# Mutating a two-helix minibinder against an Accumulibacter signal-transduction protein

The starting design is a 63-residue minibinder that lays two helices against a mostly helical surface of a signal-transduction protein from Candidatus Accumulibacter. Every structure and binding outcome here is computed, not measured.

Target sequence, possibly one domain of the protein: MELPQHPRIAPLTISSVLALNLPAVHGVTVAATVLEALAVMAKHDVGAVLVLDGERVAGIFCERDYARLALVGAGIADVTSVSQVMTTCAVFATPPQTVQSCLDLMNKKRLQHLPVLEDGKPLALLSMVDLLNETIAHYERISQAHALDQRIMFLQGTYSC

Starting binder: QFSFSYQISKMMKLMDRIEEMLEARRARRAAGGEEEEEAEEEEEELEEALEELIELFRSFVSQ

On the binder's first helix, I8 and M12 sit against target L103, D104 and N107, while M15, I18 and L22 reach T135, Y139 and I142. The second helix covers the target from L132 to Q150. Around this nonpolar core, binder D16 and E19 hydrogen-bond to Q100 and Y139, R25 and R29 form salt bridges with D149, and R58 pairs with E140.

Each variant is compared with the template, the best design so far. Mutations are always in the binder, and residues numbered above 63 belong to the target.

## I8→M, E23→A

In the first helix, I8 rests on N107, and E23 has no lasting target contact. The variant is predicted to bind more tightly and becomes the template. M8 keeps N107 and also reaches M128, while A23 stays clear of the target. Methionine's longer, flexible chain may explain the gain, though neither mutation is tested alone.

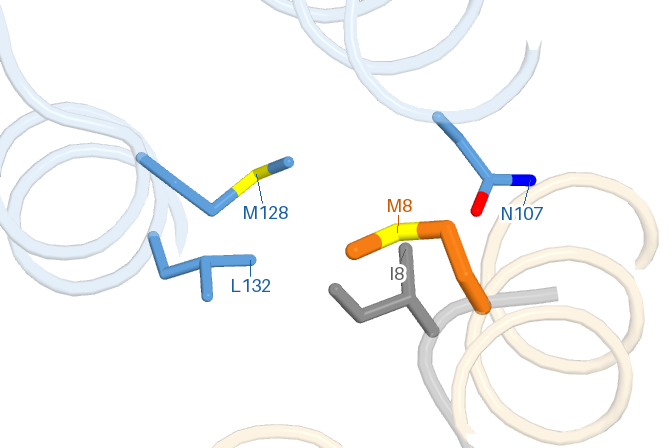
I8→M beside target N107, M128 and L132, with the old side chain gray, the new one orange and target residues blue. Dashes in these pictures mark polar contacts in a single prediction; the description keeps to bonds found in a majority of the models.

## S5→N, M8→L, L46→Q, L53→Y

S5 grazes N107, and M8 touches N107 and M128. In the second helix, L46 lies on H146 and L53 on Y139. The result is a large predicted loss, with no reliable placement of the binder. Tyrosine may crowd Y139, but any of the mutations could be responsible.

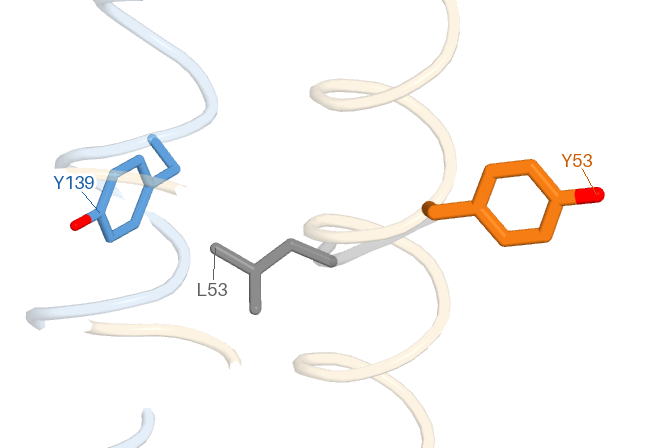
L53→Y near target Y139, with the variant laid onto the template's pose.

## F57→Y, V61→F

Near the end of the second helix, F57 covers L132, T135 and I136, and V61 touches L132. This pair is predicted to bind much more weakly. Y57 trades T135 for a hydrogen bond to N133, and F61 stays on L132. Binder L46, L50 and I54 each lose a contact, suggesting that the added bulk unsettles the helix.

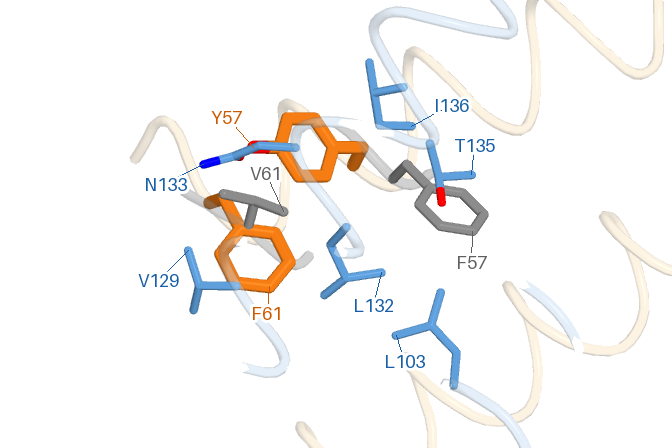
F57→Y and V61→F among target L132, N133, T135 and I136.

## R58→N, V61→R

R58 leans on I136 and forms the salt bridge with E140, while nearby V61 meets L132. A large predicted loss follows, and the binder shifts. N58 has no stable partner, and R61 only brushes N133. Giving up a charge pair and a nonpolar contact together is a plausible cause.

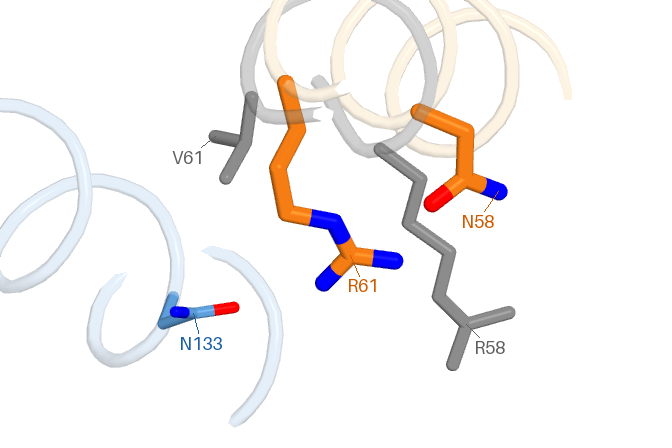
V61→R and R58→N near target N133, with the old binder laid onto the new pose.

## D16→N, E19→M, E43→A, E47→K

D16 and E19 hydrogen-bond to Q100 and Y139. In the second helix, E43 bonds to H146 and Q150, and E47 skims H146. Predicted binding is far weaker, and no dependable pose emerges. Methionine and alanine cannot replace the carboxylates' hydrogen bonds, which may contribute.

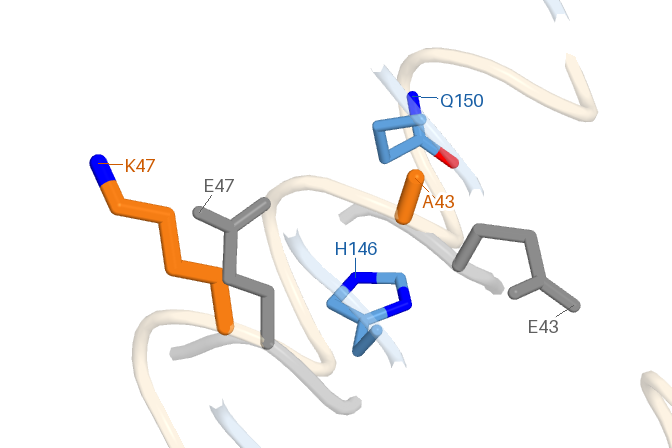
E43→A and E47→K beside target H146 and Q150.

## M12→R, E19→D

Along the first helix, M12 sits against Q100 and L103, and E19 bonds to Y139. The variant is predicted to bind much more weakly, with its placement unresolved. A charge beside nonpolar L103 may be costly, and the shorter aspartate could add to the problem.

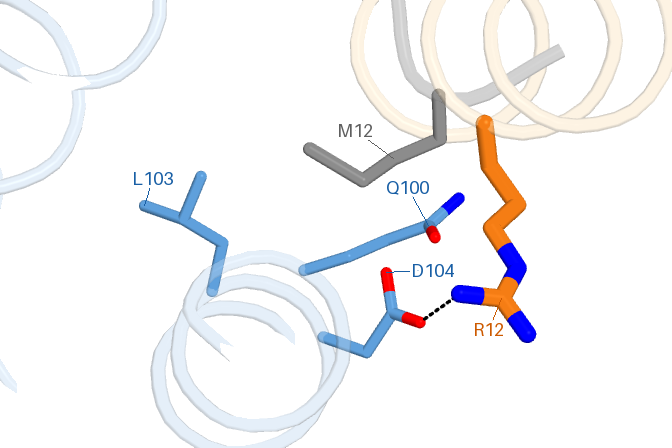
M12→R near target Q100, L103 and D104.

## M12→I, L46→N

M12 contacts Q100 and L103 from the first helix, and L46 contacts H146 from the second. Changing both gives a large predicted loss. In a shifted pose, I12 moves to D104 and N107, N46 holds nothing, and both salt bridges to D149 disappear. Branched isoleucine may lack the reach to cover L103.

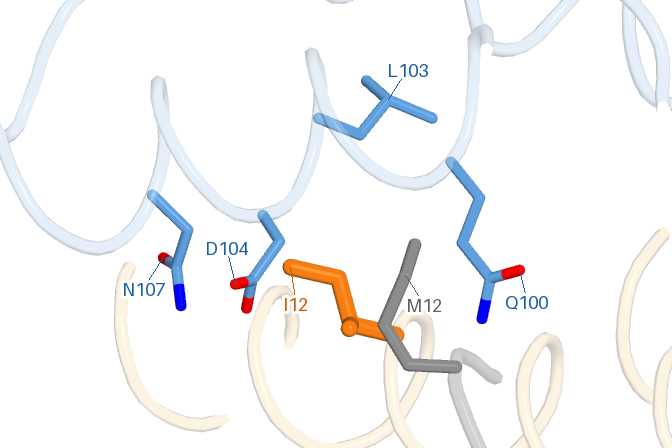
I12 in place of M12, with target Q100, L103, D104 and N107.

## M12→I, E43→Q

Here the replacement of M12, the neighbor of Q100 and L103, accompanies that of E43, which bonds to H146 and Q150. The variant is predicted to bind far more weakly. I12 touches D104 and makes a backbone hydrogen bond to Q100, but again misses L103. Q43 keeps only a nonbonded contact with H146, and the D149 bridges go. Isoleucine at 12 is the common suspect in these two losses.

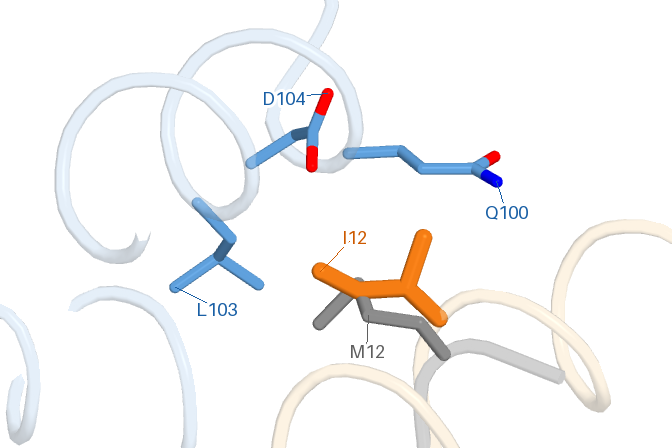
M12→I alongside target Q100, L103 and D104.

## D16→T, E19→L, E43→Q, L46→V

D16, E19 and E43 supply hydrogen bonds to Q100, Y139, H146 and Q150, and L46 rests on H146. The outcome is a predicted loss. The binder docks differently: L19 lies on V129, L132 and N133, T16 grazes I136, Q43 meets R110, and V46 is free. The original polar pairs may help set the binder's orientation.

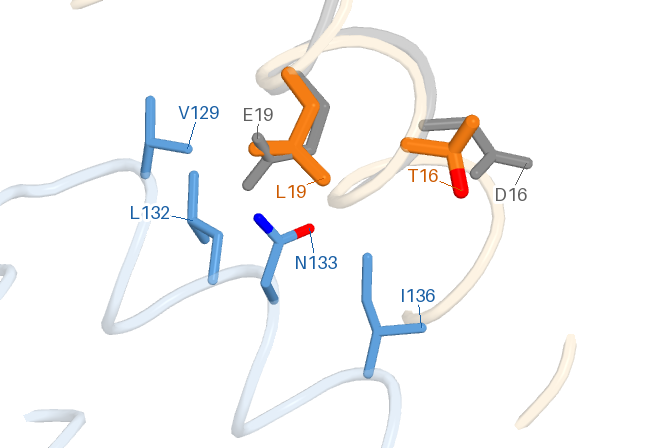
E19→L and D16→T near target V129, L132, N133 and I136, with the old binder laid onto the new pose.

## L50→T, L53→P

In the middle of the second helix, L50 spans Y139, I142 and S143, and L53 also touches Y139. Much weaker binding is predicted. The pose shifts, T50 retains only Y139, and P53 loses contact. Threonine offers less nonpolar surface and proline disrupts helical hydrogen bonding, so both probably hurt.

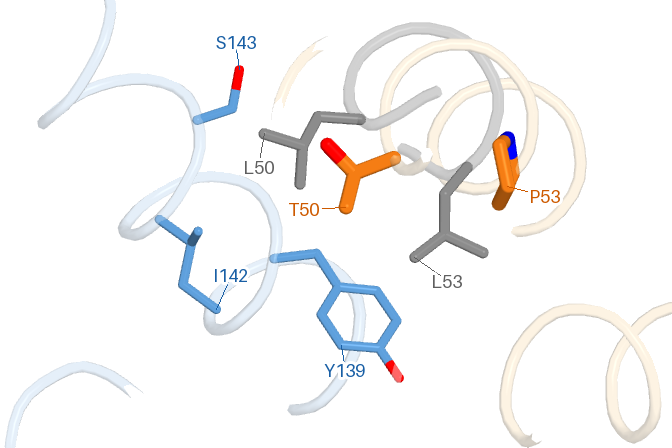
L50→T and L53→P beside target Y139, I142 and S143.

## R25→S, E43→Q

R25, in the first helix, forms a salt bridge with D149, and E43 bonds to H146 and Q150. This variant is predicted to bind more tightly, and both mutations enter the template. S25 merely brushes H146, while Q43 hydrogen-bonds to S143, including its backbone, and touches A147. The binder shifts, bringing M8 onto L103 and both M8 and M11 onto L132.

Glutamine can donate a hydrogen bond to a backbone carbonyl, which glutamate cannot. Yet E43→Q also appears in two losing variants, so any benefit seems to depend on the accompanying mutations and the pose.

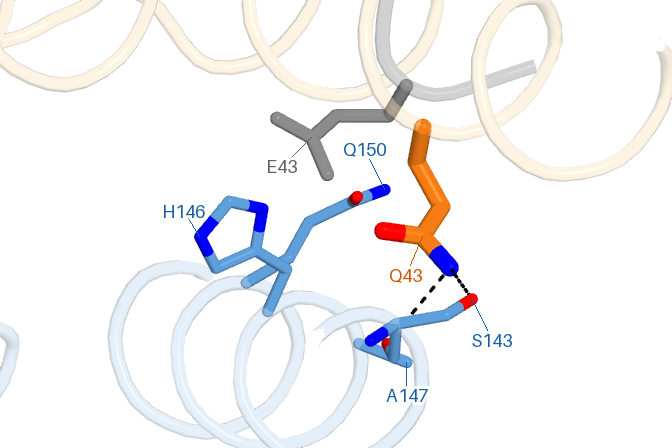
E43→Q with target S143, H146, A147 and Q150, the old binder laid onto the new pose.

## M12→Q, R26→D, Q43→F, F60→Y

In the first helix, M12 now touches L103 and D104, and R26 bonds to the backbone of target I9. In the second, Q43 bonds to S143, and F60 covers M128 and L132. The predicted loss is large, and the binder finds no credible pose. Removing two hydrogen-bond donors while making two nonpolar contacts more polar offers several possible causes.

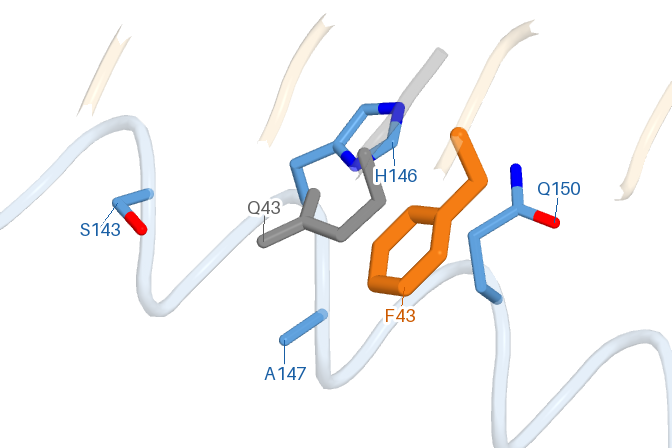
Q43→F near target S143, H146, A147 and Q150.

## F4→K, L22→K, L46→I, F60→Y

On the first helix, F4 touches M128, and L22 touches Y139 and I142. On the second, L46 meets S143, and F60 meets M128 and L132. The variant is predicted to bind much more weakly and cannot be placed reliably. Lysine against nonpolar I142 is one suspect; another is Y60, shared with the previous variant.

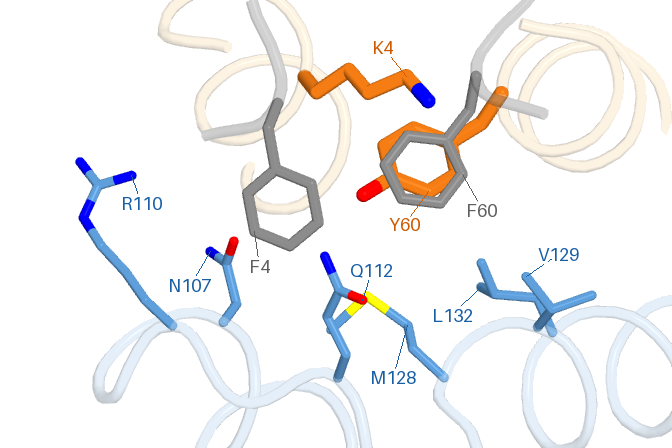
F60→Y and F4→K near target N107, R110, Q112, M128, V129 and L132.

## M12→L, E34→Q

M12 lies against L103 and D104, while E34, in the connecting loop, grazes M153. Together the mutations bring a predicted loss. L12 keeps both neighbors and adds a backbone hydrogen bond to Q100, and Q34 has no steady partner. Elsewhere, M11 leaves L132 and Q43 loses its bond to the S143 backbone. The local contacts do not explain the loss, though leucine may subtly reseat the helix.

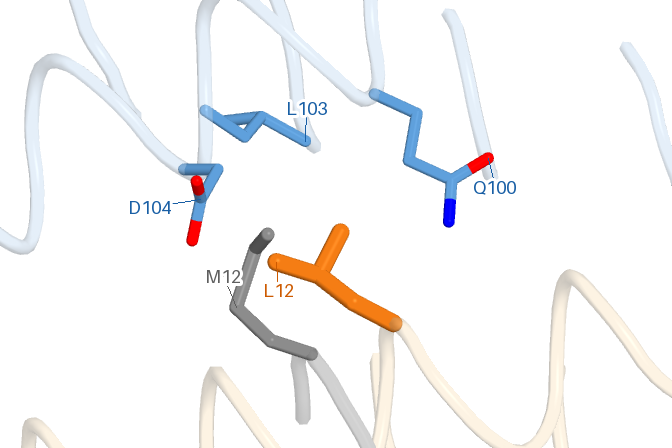
M12→L beside target Q100, L103 and D104.

## F4→T, S9→N, M15→I, A39→I

In the first helix, F4 touches M128, S9 skims N107, and M15 contacts L103, T135 and Y139. A39, in the second, meets Q150. The result is a predicted gain, and all four mutations are carried forward. N9 hydrogen-bonds to N107, I15 exchanges L103 for Q100, and I39 extends to M153, while T4 only brushes Q112. The longer polar side chain at 9 and the extra nonpolar surface at 39 may help, but no mutation is isolated.

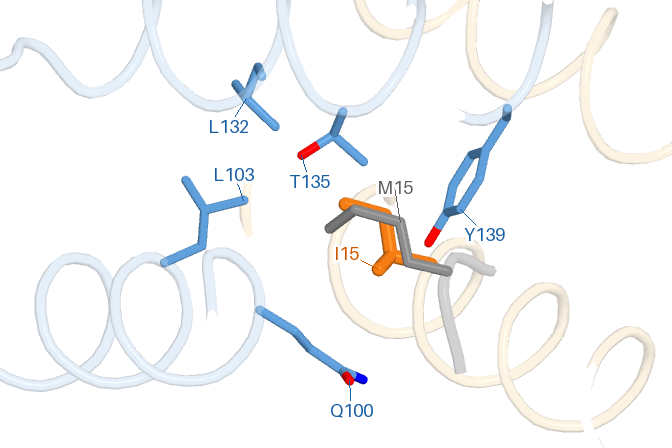
M15→I among target Q100, L103, L132, T135 and Y139.

## Q1→H, I15→F

Q1, at the binder's tip, lightly touches R64 and R110, and I15 sits against Q100, T135 and Y139. This variant is predicted to bind more weakly. H1 makes no lasting contact. F15 gains L103 and L132 but leaves Q100, and binder L53 comes off Y139. The ring may be too bulky for its neighbors to stay seated.

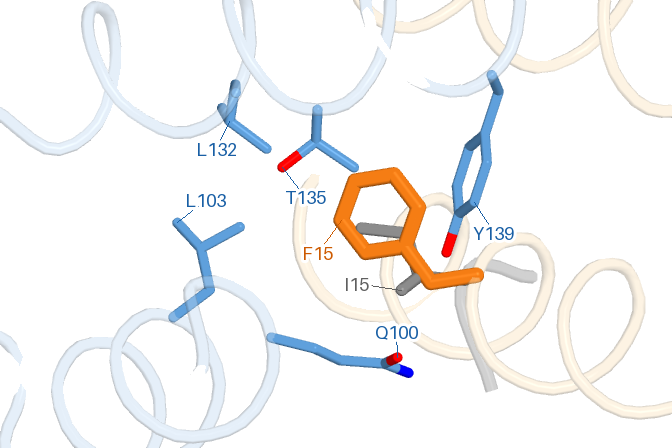
I15→F among target Q100, L103, L132, T135 and Y139.

## E19→D, F57→Q

E19 touches Q100 and bonds to Y139, while F57 spreads over V129, L132, N133 and I136. Weaker binding is predicted. D19 keeps the Y139 bond but loses Q100, and Q57 bonds to N133 but loses V129. As with Y57, a bond to N133 accompanies a loss, suggesting that nonpolar coverage matters more here.

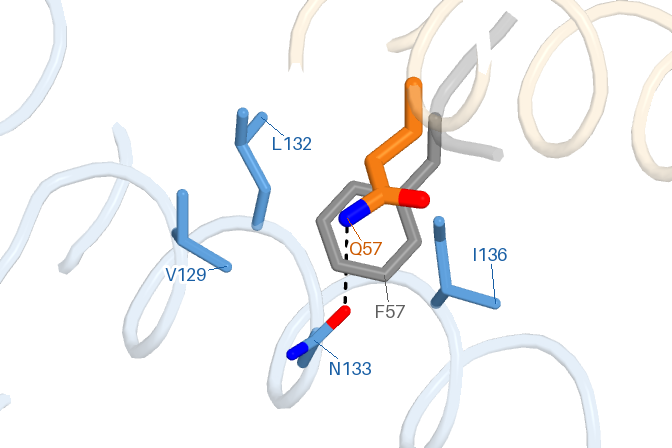
F57→Q beside target V129, L132, N133 and I136.

## Q1→H, R29→S

Q1 grazes R64 and R110, and R29, late in the first helix, rests on H146. The pair yields a predicted loss. H1 is again unengaged, and S29 touches M153 instead of H146. Arginine's long chain may be useful against the histidine ring, but Q1→H occurs in two losing variants and could share the blame.

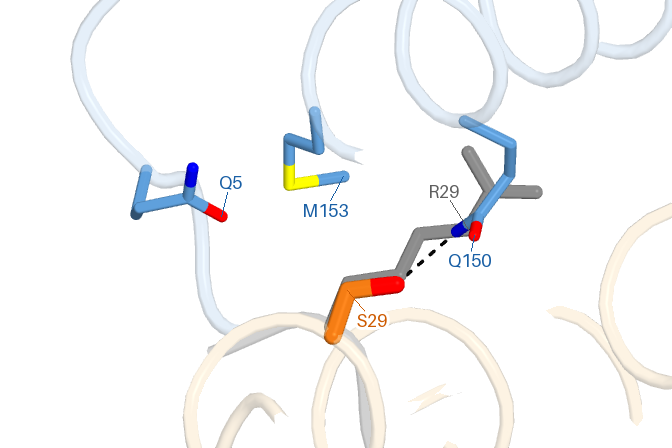
R29→S near target Q5, Q150 and M153, with the old binder laid onto the new pose.

## The final design

The best design carries F4→T, I8→M, S9→N, M15→I, E23→A, R25→S, A39→I and E43→Q. It is predicted to bind much more tightly than the start, with a confidently modelled interface.

Final binder: QFSTSYQMNKMMKLIDRIEEMLAASRARRAAGGEEEEEIEEEQEELEEALEELIELFRSFVSQ

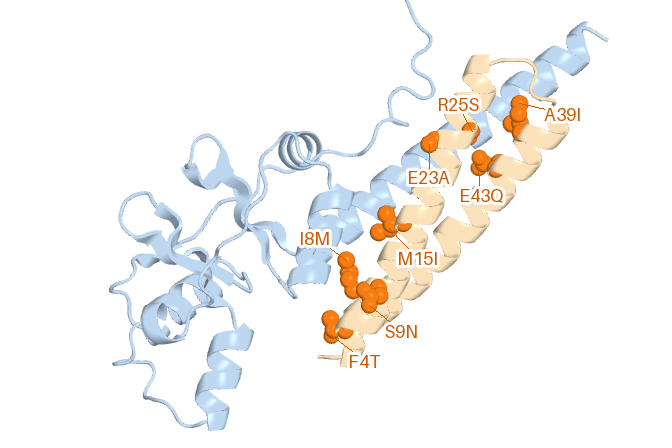
The final complex, with the target pale blue, the binder pale orange and side chains that differ from the start as orange spheres.

## What this target wants from a binder

The predictions favor continuous nonpolar coverage of target L103, M128, L132, I136, Y139 and I142. On the binder's first helix, that means flexible methionines at 8, 11 and 12 and aliphatic residues at 15, 18 and 22. On the second, it means leucine or isoleucine at 46, 50, 53 and 54, phenylalanine at 57 and 60, and valine at 61. I39 extends the coverage to M153.

Around that core, the favored design hydrogen-bonds N9 to N107, D16 to Q100, E19 to Y139, Q43 to S143, and R26 to the backbone of target I9. The starting salt bridges to D149 appear dispensable.

The predictions disfavor proline within a helix, charged or polar replacements in the core, and added bulk at 15 or 61. Every variant that replaces M12, E19, L46, F57 or F60 is a predicted loss. Because mutations always come in groups, these preferences are inferences from recurring patterns and modelled contacts.